Client: How does a binder grip a site that mixes positive charges, greasy side chains and exposed backbone? My target is TusD, a sulfurtransferase complex subunit from Buchnera aphidicola, and my binder is a nanobody, numbered sequentially.

Target: MKYMLVITGPIYGNQNAITGLLFARNLFSSGNNISSIFFYCNGVTNANINYSPDYNEFNLLQAWIDLHKKFRVKLKICTSAALRRGVISNKKKNMNQISIHFQFIGLIEIVQEMKNCDRIIQF

Starting nanobody: QVQLVESGGGLVQSGDSLRLSCTASGRLSSASEVGWYRQAPGKRRELVADIDIRGKTYYADSVKGRFTISRDNTKDTVYLQMNSLKPEDTAVYYCNAGTRWSTPDYWGKGTQVTVSS

Predicted structure:
């Protein structure tokens, strides 16, 4: 089965994004495919490199990066949702708050990708 | 837009070294990540090593201390130095490059590495 996961839960403040990560790990261990993981609404904060967990807290950003490295799953961030929440990547202003492991995507493009998935699950 | 060509694969004996090269026909310096994956028959393609645009390297646990990834931006080339090769390293090795925009990753056609005992 080919999945898309939509992460609307923030990196900090509730467990929705962490639940999404655990679900993604389970999908891969079960032999399923994830075409992309789409970060939207408050989910865009998952990509923020300036987020600093306590030294003994779970590092969710690093966990997303590790998942991408292991399975080459695409981590896609909604550009407009990120901008509206102050999560900015602007080379001209030397401002890059978004991890290089996330790809920029717009809503029109992600909807087209959704059409090619068997299941879309939101967290 | 970017073509990746791997070279340097072959048949070697356990304990030998081998150096893989991946040359890009385009702007490798604009890739956010460049690296090597491998796939043995019947297995999922797995990360071997990569190097990001900042120069930070990543290695799979199975190759740490034995393999070294490097890049030469003047030649648009990424290298994988493979030392102390084991039969378990036998696979097709693929070069991969990713970008910051939602486009498909670029993959090479692969080069076979076979390690006999």
């Amino acid at each position: 089965m080919k999945y898309m996961l939509v992460i609307t839960g923030p990196i900090y403040g509730n467990q929705n994004a962490i639940t999404g990560l655990l679900f993604a790990r389970n999908l891969f261990s079960s032999g399923n495919n994830i075409s992309s993981i789409f970060f939207y609404c408050n989910g865009v904060t998952n990509a923020n490199i300036n987020y600093s967990p306590d030294y003994n807290e779970f590092n969710l950003l690093q966990a997303w990066i590790d998942l991408h490295k292991k399975f080459r799953v695409k981590l896609k961030i909604c550009t407009s949702a990120a901008l509206r929440r102050g999560v900015i990547s602007n080379k001209k202003k030397n401002m890059n708050q978004i991890s290089i492991h996330f790809q920029f995507i717009g809503l029109i493009e992600i909807v087209q990708e959704m059409k090619n998935c068997d299941r879309i699950i939101q967290f | 837009q970017v073509q990746l060509v791997e070279s340097g694969g072959g048949l070697v004996q356990s304990g030998d070294s081998l150096r893989l090269s991946c040359t890009a026909s385009g702007r490798l310096s604009s890739a956010s990540e460049v690296g090597w994956y491998r796939q043995a028959p019947g297995k999922r393609r797995e990360l071997v090593a990569d190097i990001d645009i900042r120069g930070k390297t990543y290695y799979a646990d199975s190759v740490k201390g034995r393999f070294t990834i490097s890049r030469d931006n003047t030649k648009d080339t990424v290298y994988l130095q493979m030392n102390s090769l084991k039969p378990e390293d036998t696979a097709v090795y693929y070069c991969n490059a990713g970008t910051r925009w939602s486009t498909p990753d670029y993959w090479g056609k692969g080069t076979q590495v076979t390690v006999s005992s």

Consultant: Charges and backbone need polar partners, while greasy groups need cover. Initially, binder Glu33, Asp50 and Asp105 meet target Lys69 and Arg72, and the CDR3 loop runs alongside the target strand at Phe104. Every structure and binding effect here is computed, not measured.

Client: What does the first trial, R100Q+T103S in CDR3, do?

Consultant: Predicted binding is essentially unchanged, so the starting design stays. Binder Gln100, like arginine, hydrogen-bonds to target backbone and lies against target Ile100 and Phe104, suggesting that positive charge is dispensable there.

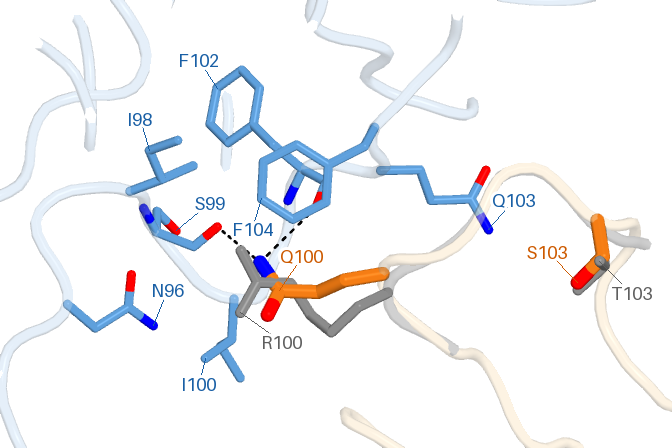
R100Q+T103S near target Ile100, Gln103 and Phe104, with old side chains gray, new ones orange and target residues blue. Each close-up shows one of several predicted models, with close polar atoms joined by dashes; the text follows the consensus of the predictions, so the two can differ.

Client: And E33Q+D52S+N96K+R100Y?

Consultant: A large predicted loss, with no reliable pose. Binder Glu33 gives up the charge that paired with target Lys69 and Arg72, and lysine replaces binder Asn96, another Arg72 partner. Both plausibly suit this positive patch poorly.

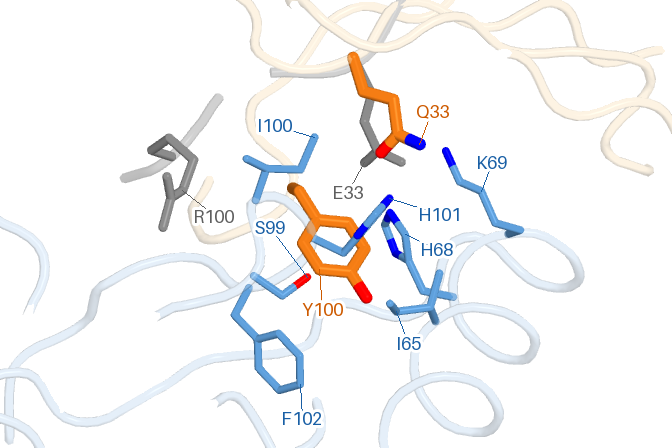
R100Y and E33Q laid onto the earlier pose, near target Lys69 and Ile100.

Client: What about D52A+G98V+R100Y+D105N?

Consultant: Predicted binding is greatly reduced, and the placement is uncertain. Asparagine cannot reproduce binder Asp105's salt bridge to target Arg72, and tyrosine may fit poorly where binder Arg100 reached target backbone.

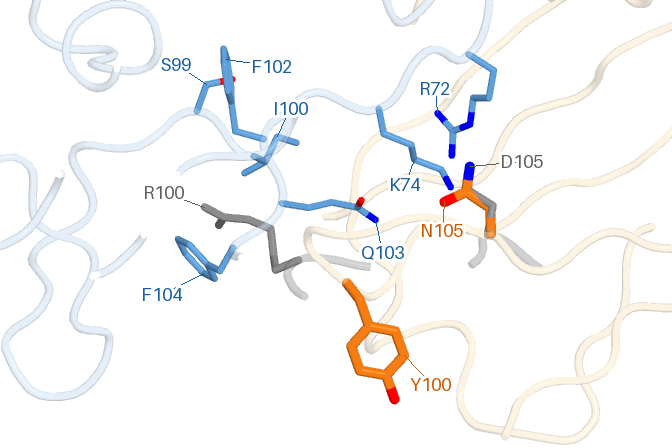
R100Y and D105N laid onto the earlier pose, near target Arg72 and Phe102.

Client: How does Y58N+S102F fare?

Consultant: It brings a large predicted loss and no dependable pose. Binder Tyr58, in CDR2, rested against target Lys69. Binder Ser102 hydrogen-bonded to target Lys76 and Glu113, which a phenylalanine side chain cannot do.

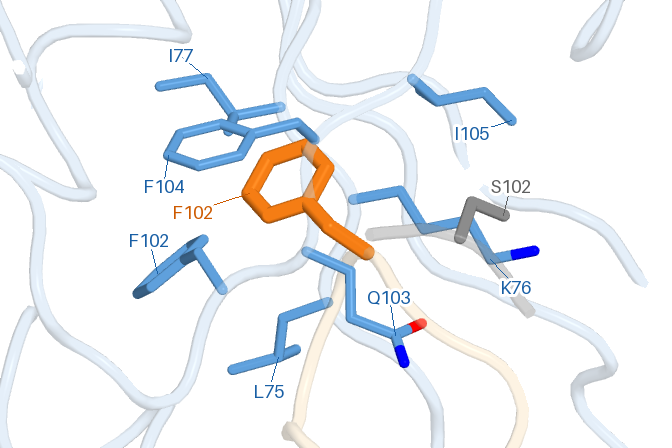
S102F laid onto the earlier pose, near target Lys76 and Ile105.

Client: And Y58D+P104L?

Consultant: Predicted binding is reduced. Aspartate could complement target Lys69, while replacing binder Pro104, which only grazed target Lys74, may loosen CDR3. Without a trustworthy pose, the cause stays open.

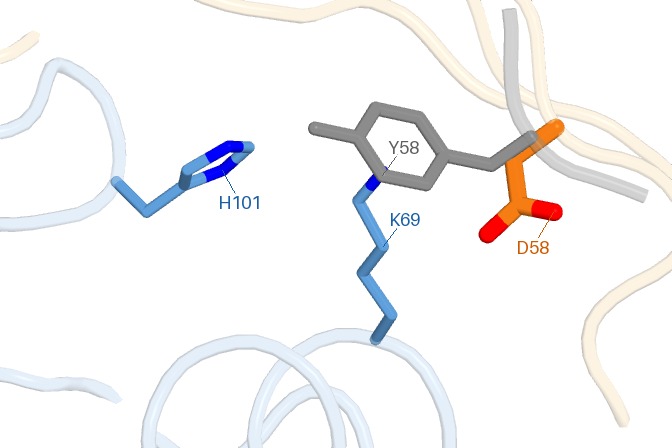
Y58D near target Lys69 and His101.

Client: What happens with T99Y+R100Q+T103S+P104N?

Consultant: A predicted gain makes this the best design so far. Binder Gln100 adds a hydrogen bond to target Asn96, binder Ser103 reaches target Ile105 and Glu109, and binder Trp101 settles against target Ser89 and Lys91. R100Q+T103S alone was neutral, so the other changes probably contribute, perhaps by reshaping the loop, since both merely brush target Gln103.

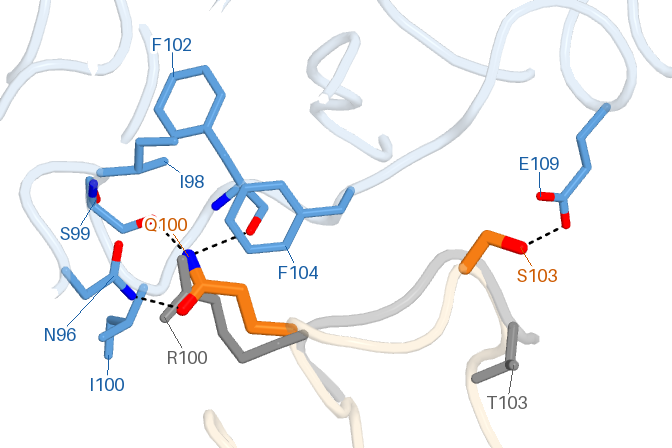
R100Q and T103S near target Asn96, Phe104 and Glu109.

Client: From that design, what does Y99M+Q100I do?

Consultant: Predicted binding is sharply reduced, leaving no credible pose. Isoleucine lacks the amide with which binder Gln100 bonded to target Asn96 and nearby backbone, a likely cost.

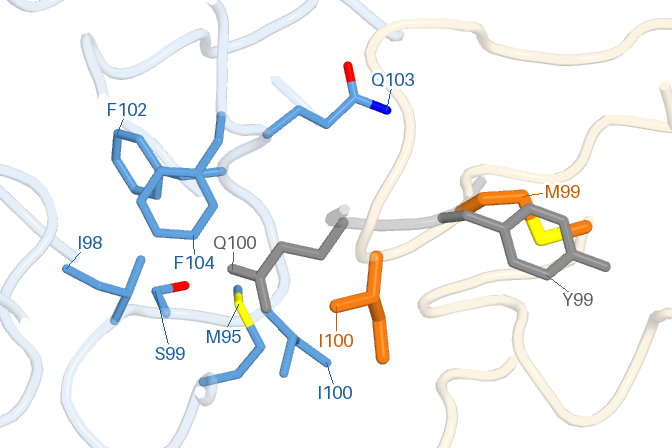
Q100I and Y99M near target Ser99, Phe102 and Gln103.

Client: And S30E+Y58D?

Consultant: Predicted binding is improved, and both changes join the best design so far. Binder Asp58 replaces tyrosine's packing with a salt bridge to target Lys69, although binder Glu33 loses its own bridge to that lysine. In CDR1, binder Glu30 just skims target Lys91. Y58D also appeared in an earlier loss, so its value may depend on the surrounding changes.

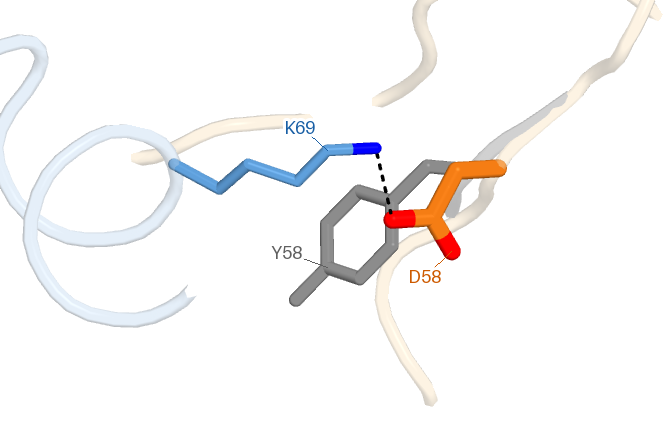
Y58D beside target Lys69.

Client: Building on that, how is E30S+Y99L+Q100E+S102R?

Consultant: It gives a large predicted loss. Binder Glu100 loses glutamine's hydrogen bonds, and binder Trp101 leaves target Ser89, Asn90 and Lys91. Glutamate has a similar shape but cannot ordinarily donate to backbone carbonyls, which may explain the detachment.

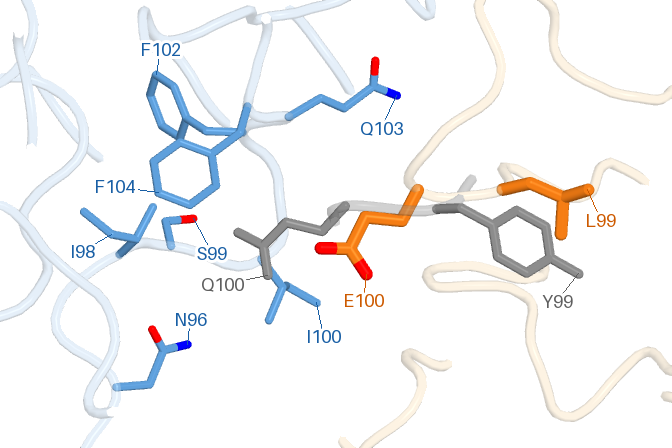
Q100E and Y99L near target Asn96, Phe102 and Gln103.

Client: What of S32R+D52S+Y99R+S102L?

Consultant: Predicted binding is much reduced, with the pose unresolved. Binder Asp52 had touched target Ile100. Removing that acid and adding arginines may be unfavorable against a positive surface.

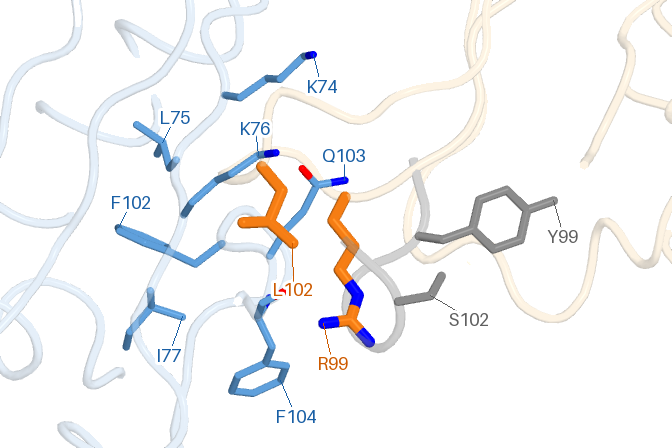
S102L and Y99R laid onto the earlier pose, near target Lys76 and Gln103.

Client: And S29A+R54Y+G98R+S102D?

Consultant: Predicted binding holds about level, so these are not kept. Binder Tyr54 covers target Ile100 and binder Arg98 bonds to target Arg72's backbone, but binder Asn96 loses its Arg72 bond. Binder Asp50 switches from target Lys69 to Arg72. These exchanges may cancel out.

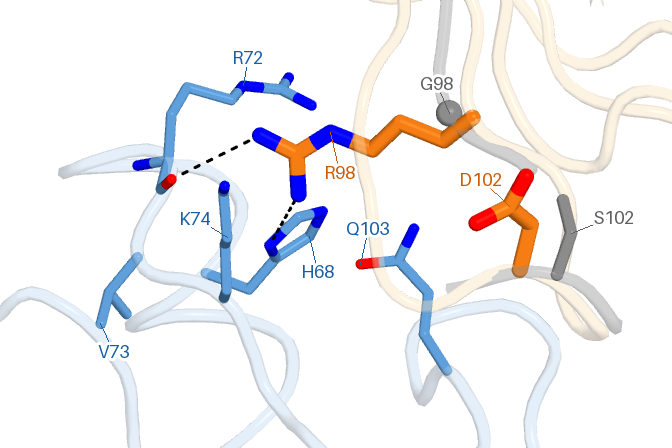
G98R and S102D near target Arg72 and Gln103.

Client: What does A97Y+D105Q do?

Consultant: The result is a predicted loss. Binder Gln105 trades aspartate's salt bridge with target Arg72 for contacts with target Lys74 and Gln103, apparently a poor exchange. Binder Tyr97 finds no steady partner.

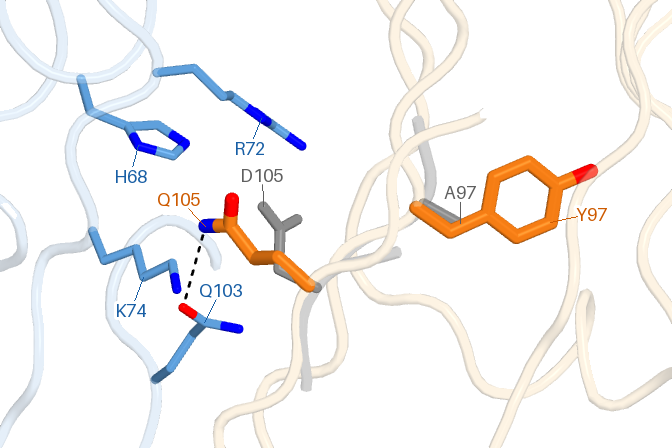
D105Q and A97Y near target Arg72, Lys74 and Gln103.

Client: How about N96H+W101F+S103N+D105R?

Consultant: A large predicted loss, without a convincing pose. Arginine at binder position 105 could repel target Arg72, and phenylalanine offers less surface than binder Trp101 spread between target Ser89 and Phe104.

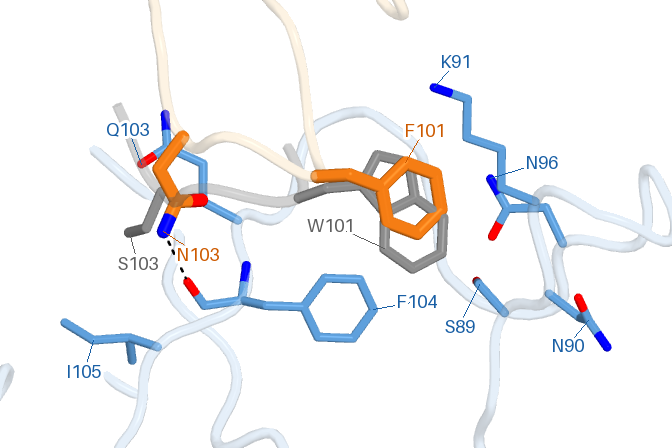
W101F and S103N near target Ser89, Lys91 and Phe104.

Client: And S32G+E33M+R54K+Y99I?

Consultant: Predicted binding is heavily reduced, and no pose is secure. Methionine cannot supply binder Glu33's salt bridge to target Arg72 or match its hydrogen bond to target His68, though the other changes may share responsibility.

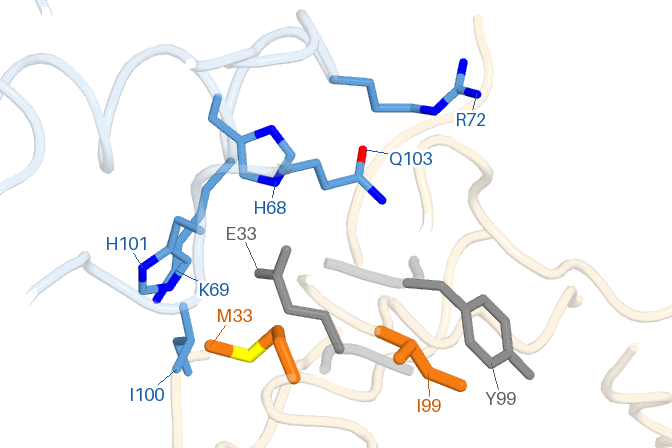
E33M and Y99I near target His68, Arg72 and Gln103.

Client: What happens with E33N+N104L?

Consultant: There is a large predicted loss. Shorter and neutral, binder Asn33 scarcely reaches glutamate's partners, target His68, Arg72 and His101. Binder Leu104 keeps the backbone bond to target Gln103, which points toward position 33, although neighboring CDR3 contacts also slip.

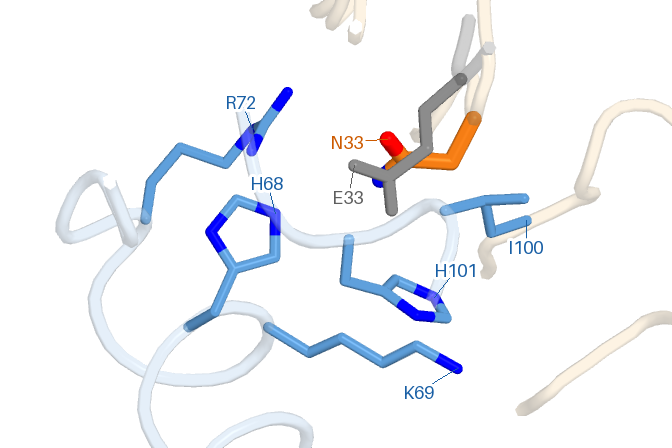
E33N near target His68, Arg72 and His101.

Client: And D52L+Q100L+W101L+N104T?

Consultant: Predicted binding is far reduced, with no clear placement. Leucines remove binder Gln100's amide and binder Trp101's broad ring, both beside target Phe104. Greasiness alone seems an inadequate substitute.

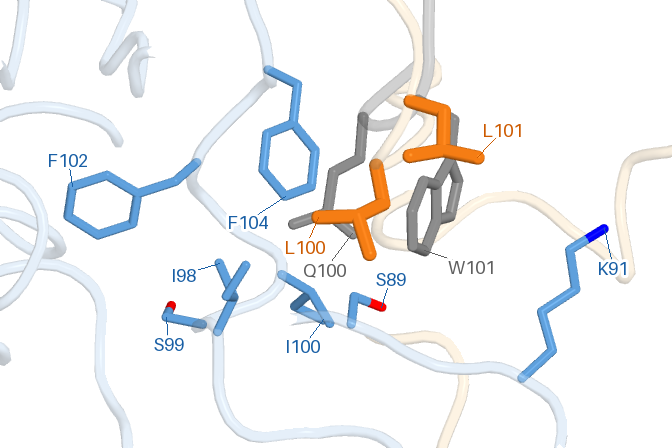
Q100L and W101L near target Lys91, Ile100 and Phe104.

Client: How does D58S+Y99V+Q100V+N104Q do?

Consultant: It produces a large predicted loss, and the binder shifts. Binder Ser58 loses the bridge to target Lys69, while binder Val100 retains only packing against target Ile100. CDR3's backbone bonds to target Gln103 and Phe104 disappear, suggesting the loop has come unfastened.

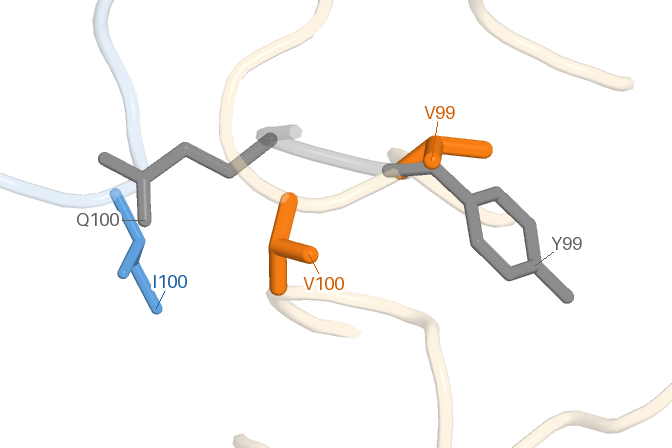
Q100V and Y99V near target Ile100, with the old binder laid onto the new pose.

Client: What about E33R+D52F+A97V+Y99F?

Consultant: Predicted binding is strongly reduced, and the pose moves. Binder Phe52 covers target Ile100 and His101, but binder Arg33 keeps none of glutamate's contacts, plausibly repelled by target Arg72. Binder Lys56 also ends up near the like-charged target Lys69.

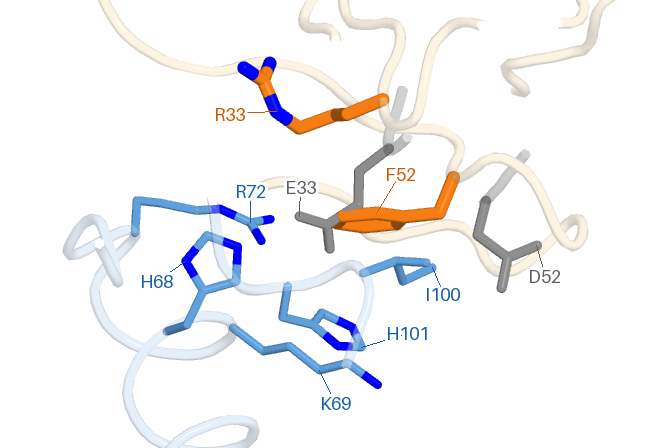
E33R and D52F near target Arg72, Ile100 and His101.

Client: And D58E+N96W+Y99Q+S103T?

Consultant: That is a large predicted loss. Binder Glu58 preserves the bridge to target Lys69, but binder Trp96 leans against target His68 instead of bonding to Arg72, and binder Asp105 loses that arginine too. The bulky ring may disrupt this polar cluster.

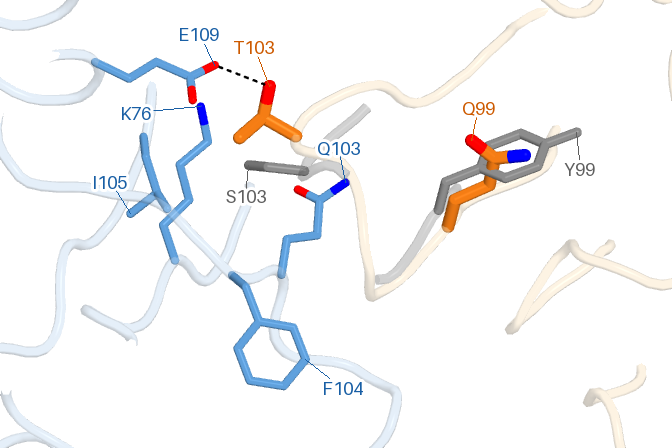
S103T and Y99Q near target Gln103, Phe104 and Ile105.

Client: Which design comes out best overall?

Consultant: The one carrying S30E+Y58D+T99Y+R100Q+T103S+P104N. It shows a large predicted gain over the start, with moderate confidence in its interface.

Final nanobody: QVQLVESGGGLVQSGDSLRLSCTASGRLSEASEVGWYRQAPGKRRELVADIDIRGKTDYADSVKGRFTISRDNTKDTVYLQMNSLKPEDTAVYYCNAGYQWSSNDYWGKGTQVTVSS

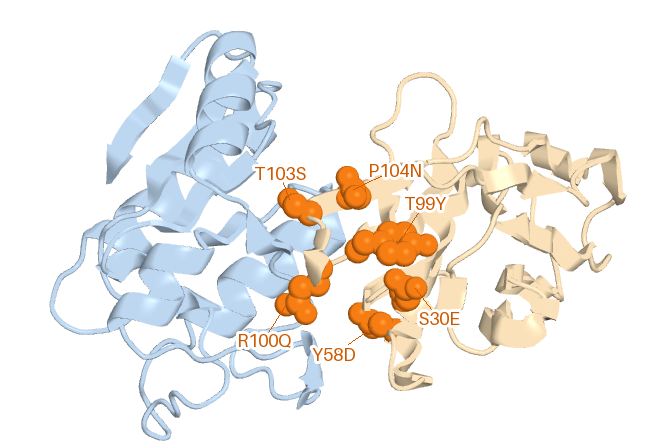
The final complex, target pale blue and binder pale orange, with side chains that differ from the start as orange spheres.

Client: So what does this target want from a binder?

Consultant: The predictions favor acids facing its positive patch: binder Glu33 and Asp105 for target Arg72, and binder Asp50 and Asp58 for target Lys69. A small polar Asn96 on the binder also engages Arg72, with framework Tyr37 and Trp107 packed alongside.

They also favor a CDR3 that pairs with the strand at target Gln103 and Phe104. Binder position 100 suits a long hydrogen-bond donor, glutamine or arginine, that reaches target backbone while covering target Ile100 and Phe104. Position 101 suits tryptophan's broad surface.

They disfavor neutralizing or reversing the acids at binder positions 33 and 105, crowding position 96, shrinking Trp101, or putting a greasy or acidic residue at position 100. Because every trial combines changes, these preferences for individual positions remain inferences.